Redesigning a minibinder against a WXG100 family protein

The surface covered by the binder ran along the helices of the target, a WXG100 family type VII secretion protein from Propioniciclava. It was a long strip of aliphatic and aromatic side chains, bordered by charged and polar ones, and a 72-residue minibinder with three helices lay against it. Every structure and effect described here was predicted, and none came from a binding measurement.

The target sequence was: RKGPPGIINEQAKEHPLMSGMVGMDIAGVRQLSKLMLTKADEIDNAAKQITKQLNSVKWVGNDAQRFRNDWNGRHAAALRNVCDELRTAGKQAAKDADEQEKASA

The binder began as: NKEKEREERRKERYKRLASIEKSQGDLEEFLSPVIEDNDGANEEIFKQLRKLIDILEEIREPREAHLESLDD

In silico complex, binder last:
Amino acid sequence: RKGPPGIINEQAKEHPLMSGMVGMDIAGVRQLSKLMLTKADEIDNAAKQITKQLNSVKWVGNDAQRFRNDWNGRHAAALRNVCDELRTAGKQAAKDADEQEKASA
Amino acid sequence: NKEKEREERRKERYKRLASIEKSQGDLEEFLSPVIEDNDGANEEIFKQLRKLIDILEEIREPREAHLESLDD
Repeated sequence: RKGPPGIINEQAKEHPLMSGMVGMDIAGVRQLSKLMLTKADEIDNAAKQITKQLNSVKWVGNDAQRFRNDWNGRHAAALRNVCDELRTAGKQAAKDADEQEKASA
Repeated sequence: NKEKEREERRKERYKRLASIEKSQGDLEEFLSPVIEDNDGANEEIFKQLRKLIDILEEIREPREAHLESLDD
């Protein structure tokens, strides 16, 4: 395994550049886009299941009522917002990767 | 002007990812005490809550890596 000849000095845009590092990997950004979209669906499904189970299980008492109130009044909506944010971010990451690929060609 | 539009979308993406982290923190604080105090009667609900926490943790590292790549 030989080191790239430009490790030390040639990355004029390299290590100190940061923008030249492989962190802006088009394939990696596409993978991240897919991950965010997939996880948004999983979160959406889990939140829906929790809401359904809260409506049907025999969980009674002060703690159960407080959890239902907070879940239905606040956290279920927060999770829908998280899903929307993840879906938007994932779609924009895919678009950024497409534009970056076009600019690099 | 495409370059300006791409830059603005990257800034929006930063804001959206930060909003997700805030919501994640709020949910983890909400869920932690309930999971600890639960008995067996609501085990299915807490199973789903733990799954939700795991999903949120799973996306944490990819979000942080993506934000750092945008700072370049």

Each step made one or more substitutions in the parent sequence, the best design up to that point, and only an improvement replaced that parent.

Step 1. I45N and E58W both fell in the binder's second helix. I45 had rested against target Q53, L54 and V57, and E58 had formed a salt bridge with target K39. The pair was predicted to impair binding and was dropped. No reliable complex emerged, so the cause was uncertain, although both a polar residue in a greasy site and a lost charge pair were plausible costs.

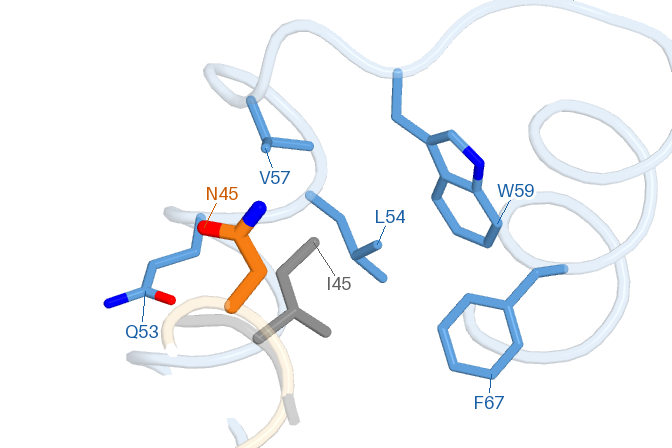
I45N is shown beside target Q53, L54 and V57, with the old side chain gray, the new one orange and the target's residues blue. In every panel, a dashed line is a polar contact in that particular model; the text goes by what most predictions agree on, which may be fewer bonds.

Step 2. H66Y replaced a histidine in the third helix that lay against target L32. This variant was predicted to bind more tightly, and it became the parent sequence. The tyrosine kept that contact, reached target A93 and hydrogen-bonded to target D96, which suggested that the longer side chain made better use of the site.

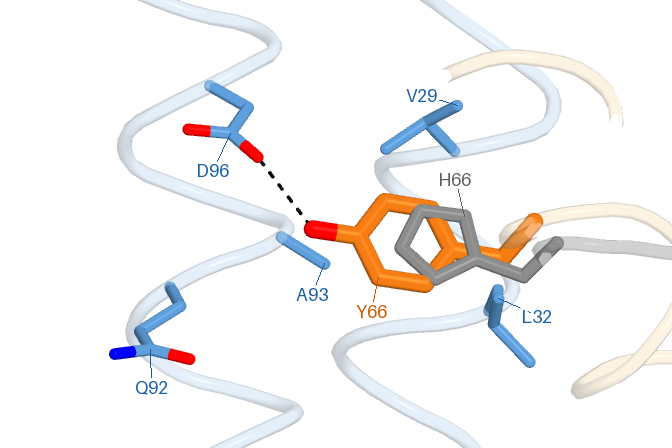
H66Y is shown with target L32, A93 and D96.

Step 3. R16K, F30I, E44R and Y66L came together. On the target, R16 had touched E85 and T88; F30 had met F67, D70 and H75; E44 had lain on Q53; and Y66 had engaged L32, A93 and D96. Weaker binding was predicted, and the parent stayed. The binder could not be placed with confidence, so no single substitution could be blamed.

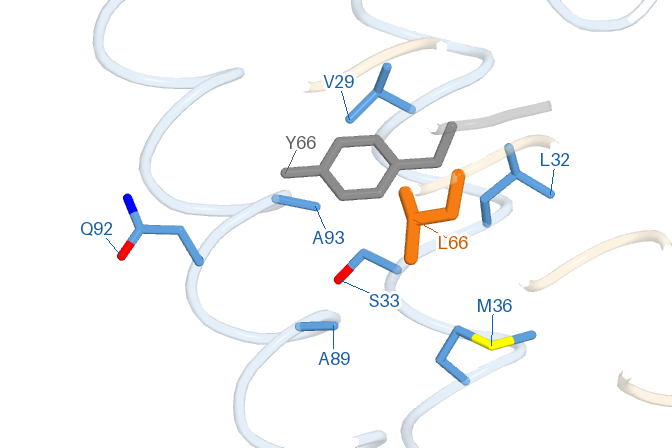
Y66L appears among target V29, L32 and A93.

Step 4. The substitutions were I20F, Q48A, L52E and D72A. I20 had contacted target V82, E85 and L86, Q48 target Q49 and I50, and L52 target I43 and L79, while the terminal D72 had only grazed target V22 and G23. The set was predicted to impair binding and was discarded. There was no dependable structure to inspect, but a carboxylate between hydrophobic side chains made L52E a reasonable suspect.

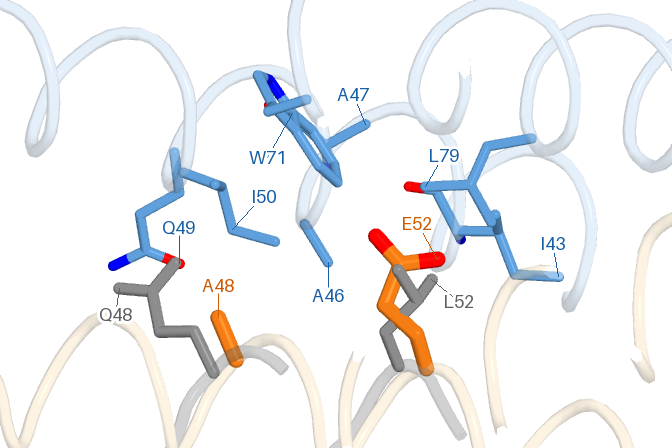
L52E and Q48A are drawn with target I43, Q49, I50 and L79.

Step 5. L52I, on its own, altered the same second-helix leucine that faced target I43 and L79. It was predicted to improve binding and was carried forward. Isoleucine held both partners and added target A46 and A47, although the salt bridge from binder R16 to target E85 disappeared. A side chain branched close to the backbone may have fitted this patch better.

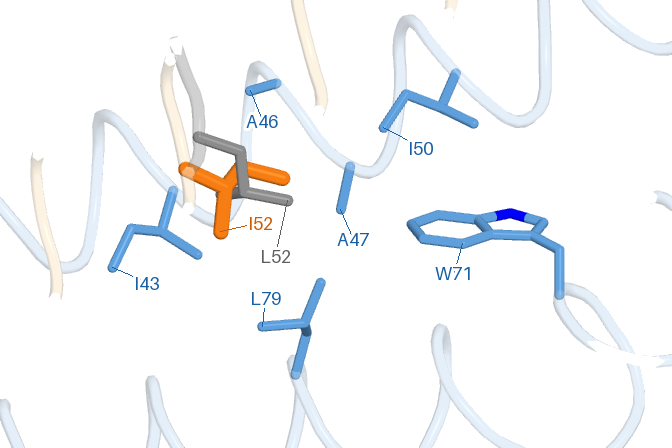
L52I is shown against target I43, A46, A47 and L79.

Step 6. S23T added a methyl group to a first-helix serine that just brushed target A78 and V82. Predicted binding was essentially unchanged, so the serine remained. Threonine settled onto both residues while binder I55 lost contact with target E42, and the two changes may have offset each other.

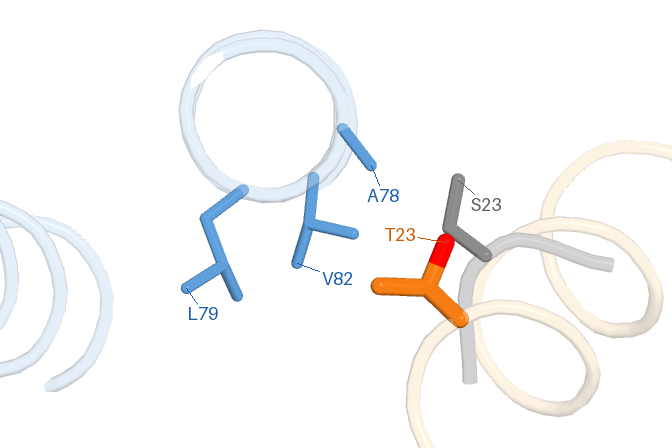
S23T appears with target A78, L79 and V82.

Step 7. L56V shortened a second-helix leucine that leaned on target I43. The variant was predicted to bind far more weakly and was rejected. Valine scarcely reached that partner, and binder I52 and F30 lost their contacts with target A47 and W71, respectively. The leucine's length probably supported packing beyond its own site.

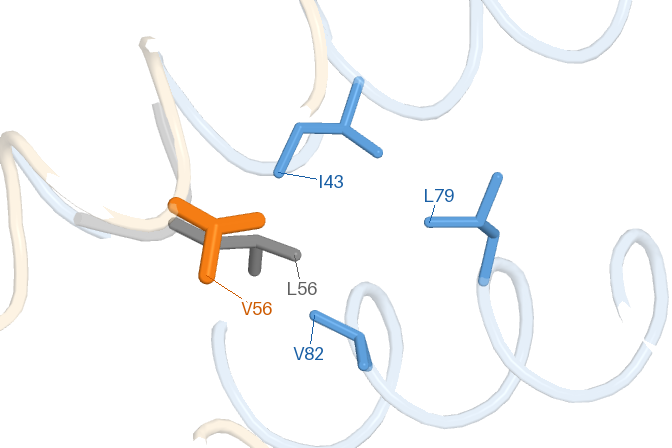
L56V is drawn beside target I43, L79 and V82.

Step 8. R13Y, S19K, D26A and F30A all lay in the first helix. R13 had by now only skimmed target Q92, S19 had no lasting partner, D26 had paired with target R74, and F30 had covered target F67, D70, W71 and H75. Together they were predicted to improve binding, and all four entered the parent sequence. Y13 met target A89, K19 formed a salt bridge with target E85, A26 grazed target H75, and A30 still touched target F67. Binder R9 and R16 also gained salt bridges, to target D96 and E85. Better charge pairing may have outweighed the lost ring, but no substitution was tested alone.

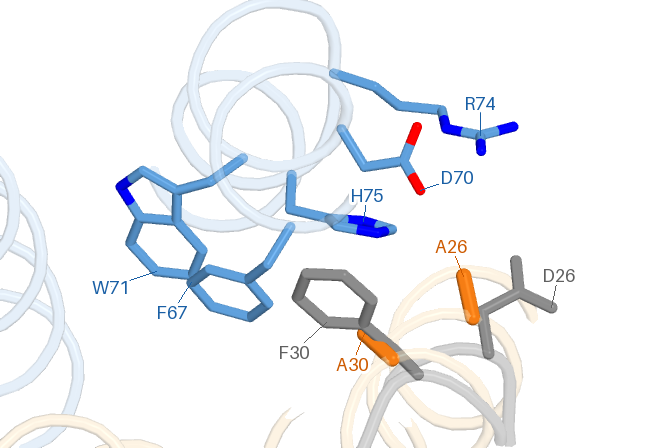
F30A and D26A are shown with target F67, W71, R74 and H75.

Step 9. D37Q was combined with Y66F. D37, in a binder loop, had hydrogen-bonded to target W59 while sitting near the like-charged target D63, and Y66 had touched target L32 and A93 and hydrogen-bonded to target D96. The prediction was for weaker binding, and neither was kept. The binder shifted, Q37 found no steady partner, and F66 lay on target V29 and L32. The lost hydrogen bonds may have cost more than the relief of repulsion returned.

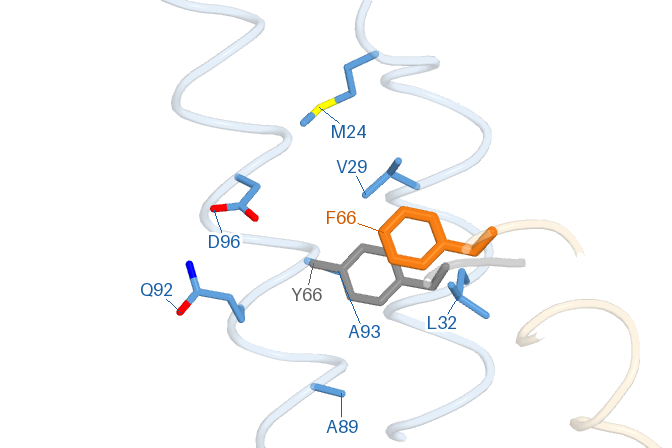
Y66F appears with target V29, L32, A93 and D96.

Step 10. Q48E put a charge on a second-helix glutamine that lay across target A46, Q49 and I50. This was predicted to impair binding, so the parent stood. Glutamate touched the same residues, and the contacts therefore did not explain the result. One possibility was the cost of partly shielding a charge from water.

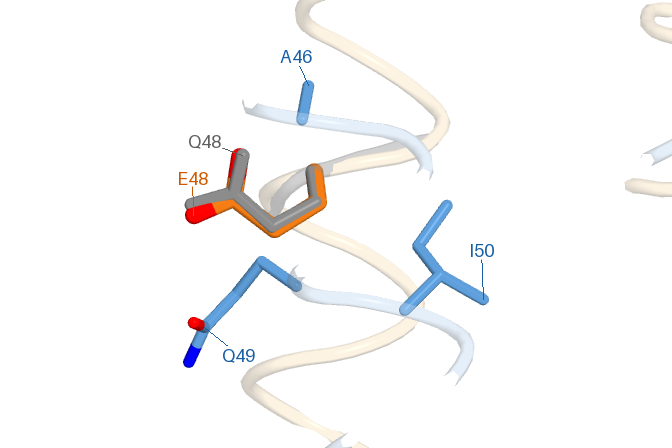
Q48E is drawn against target A46, Q49 and I50.

Step 11. E44L exchanged a second-helix glutamate resting on target Q53 for leucine. It was predicted to leave binding about the same and was not adopted. Leucine met the same polar residue, which presumably offered a hydrophobic side chain little to gain.

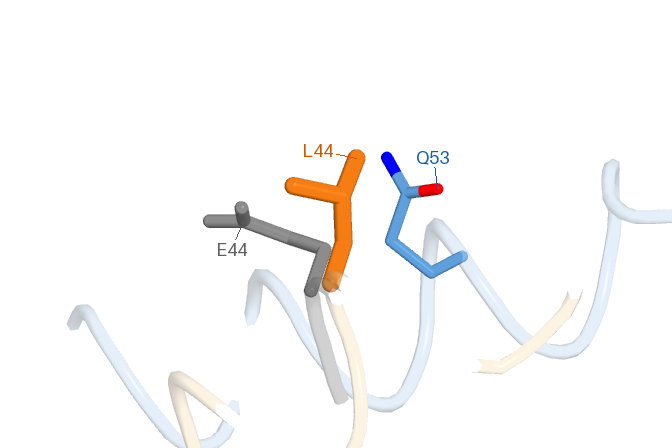
E44L is shown next to target Q53.

Step 12. R16A and L49F followed. R16 had touched target T88 and formed a salt bridge with target E85, and L49, in the second helix, had sat against target I50 and F67. The double variant was predicted to bind more weakly and was set aside. A16 still touched target E85, without the charge pair, while F49 added target W71 to its neighbors. Either the alanine was too small or the ring fitted poorly, it seemed, and this step could not separate the two.

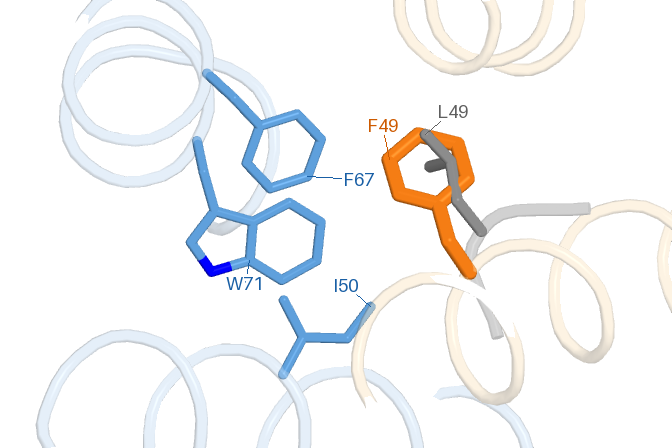
L49F appears among target I50, F67 and W71.

Step 13. L27W enlarged a first-helix leucine lodged against target H75 and L79. The substitution was predicted to impair binding severely, and leucine was retained. Tryptophan kept target H75 but lost L79, and farther away binder D37 lost its hydrogen bond to target W59. The indole was probably too bulky to let the helix sit as before.

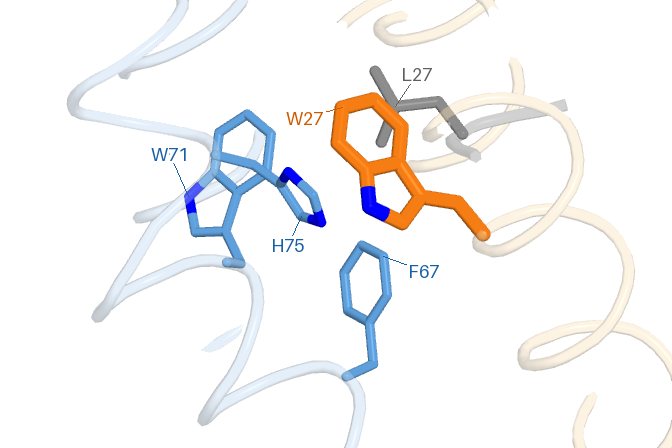
L27W is shown with target F67, W71 and H75, the old binder laid onto the new pose.

Step 14. I52V and E58A trimmed two second-helix residues. I52 had contacted target I43, A46, A47 and L79, and E58 had paired with target K39. Predicted binding hardly moved, and the parent sequence stayed. Valine kept only target I43 and L79, and A58 had no stable contact. Unless the effects cancelled, the salt bridge was dispensable, and branching near the backbone mattered more at binder position 52 than reaching the target's alanines.

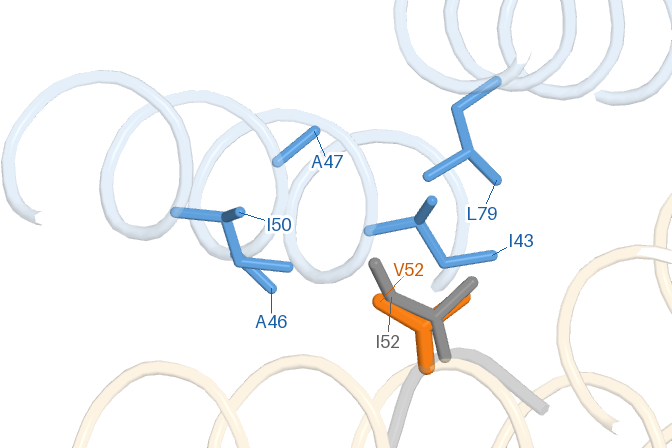
I52V is drawn with target I43, A46, A47 and L79.

Step 15. R16E, E36Q, E44R and P62Y were made at once. R16 had paired with target E85, E36 had sat near target D63, E44 had touched target Q53, and the loop residue P62 had rested on target L35. Much weaker binding was predicted, and all four were discarded. No trustworthy arrangement was found, though placing an acid opposite target E85 could have contributed.

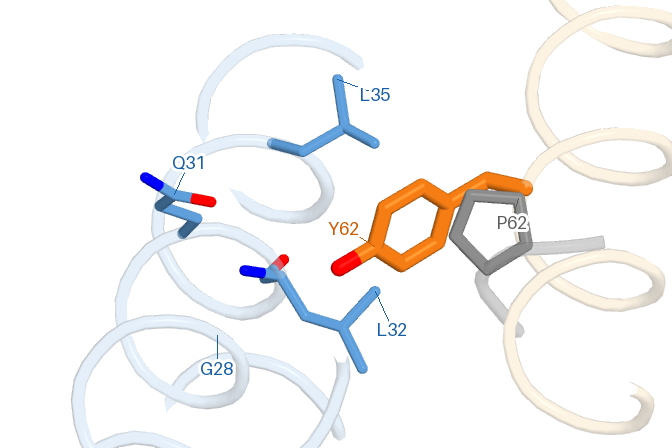
P62Y is shown near target Q31, L32 and L35, the variant laid onto the earlier design's pose.

Step 16. I45T and Q48D changed neighboring turns of the second helix. I45 had nestled among target Q53, L54, W59 and F67, and Q48 had spanned target A46, Q49 and I50. The pair was predicted to impair binding and went no further. Both new residues hydrogen-bonded to target Q53, but T45 gave up the hydrophobic cluster, and D48 kept only target I50 among its old partners. The polar contacts apparently did not repay the lost packing.

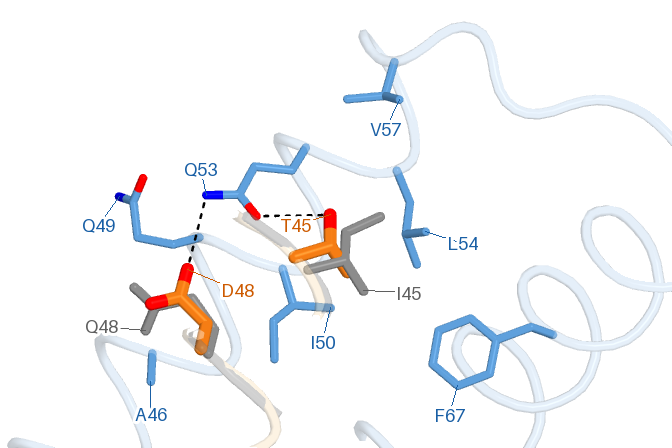
I45T and Q48D appear with target I50, Q53, L54 and F67.

Step 17. A26S and A30S added hydroxyls to first-helix alanines, one at the fringe of target H75 and the other on target F67. The variant was predicted to bind about as well as its parent, which was kept. S26 hydrogen-bonded to target R74 and S30 to target H75, perhaps merely replacing bonds otherwise made to water.

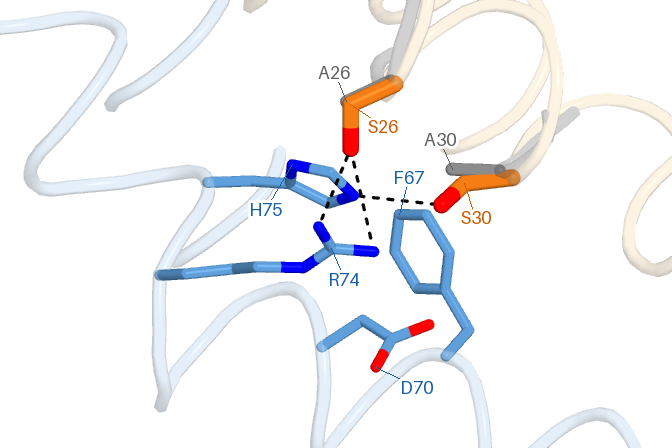
A30S and A26S are drawn beside target F67, R74 and H75.

Step 18. P62L replaced the loop proline that touched target L35. Binding was predicted to weaken, so proline stayed. Leucine reached both target L32 and L35, but binder I59 lost target L35 and binder I20 lost target L86. The rigid proline may have helped hold the helices in position.

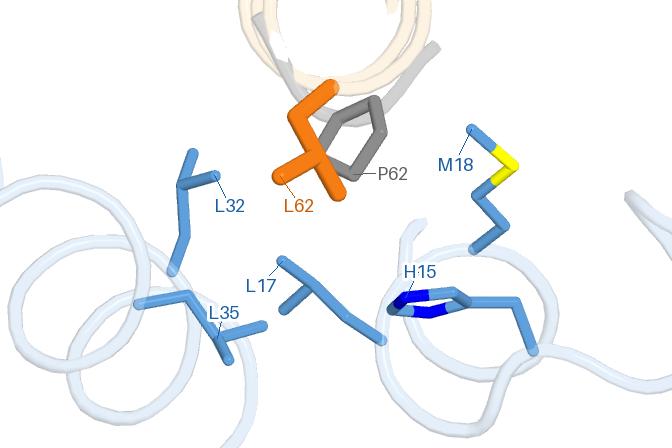
P62L is shown with target L32 and L35.

Step 19. R16I was paired with Q48N. R16 had contacted target T88 and formed a salt bridge with target E85, and Q48 had lain on target A46, Q49 and I50. This variant was predicted to bind more tightly, and both substitutions were kept. I16 packed against target E85 and L86, while binder K19 still paired with that glutamate and gained a hydrogen bond to target N81. N48 retained target A46 and I50 and hydrogen-bonded to target Q53 without adding a charge. Either substitution, or both, could have supplied the gain.

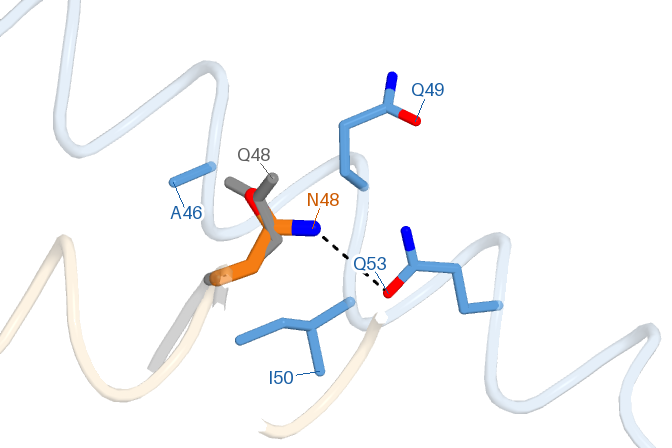
Q48N appears with target A46, I50 and Q53.

The design from step 19 was the best overall, and it was predicted to bind far more tightly than the starting one. It carried R13Y, R16I, S19K, D26A, F30A, Q48N, L52I and H66Y.

Its sequence was: NKEKEREERRKEYYKILAKIEKSQGALEEALSPVIEDNDGANEEIFKNLRKIIDILEEIREPREAYLESLDD

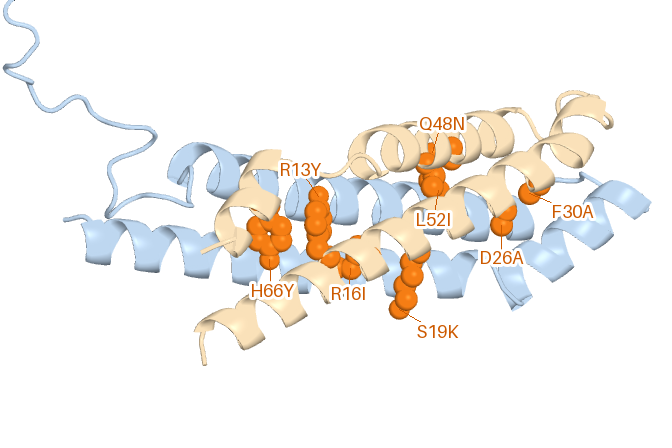
The whole final complex is shown with the target pale blue, the binder pale orange and the side chains that differ from the start as orange spheres.

So what did this target want? The predictions favored a well-fitted aliphatic core on the binder. The clearest cases were leucine at 27, against target H75 and L79, and leucine at 56, against target I43. Isoleucine was preferred to leucine at 52, where valine also seemed tolerable. Binder I45 and L49 completed the core around target F67, although they were only changed alongside other residues.

Around that core, the predictions favored tyrosine at binder position 66, near target L32, even though its hydrogen bond to target D96 was absent from the final model. They also favored proline at 62 and a neutral amide at 48. Combined substitutions gave less direct support to binder I16 and K19 near target E85, and to binder D37 beside target W59. Binder positions 23 and 44 appeared more forgiving.

The changes to avoid, by these predictions, were a bulky ring at binder position 27, a shorter side chain at 56, an acid at 48 and, probably, polar residues at 45 or 52. An added contact or hydrogen bond was often not enough to improve predicted binding, especially when existing packing was lost along the way.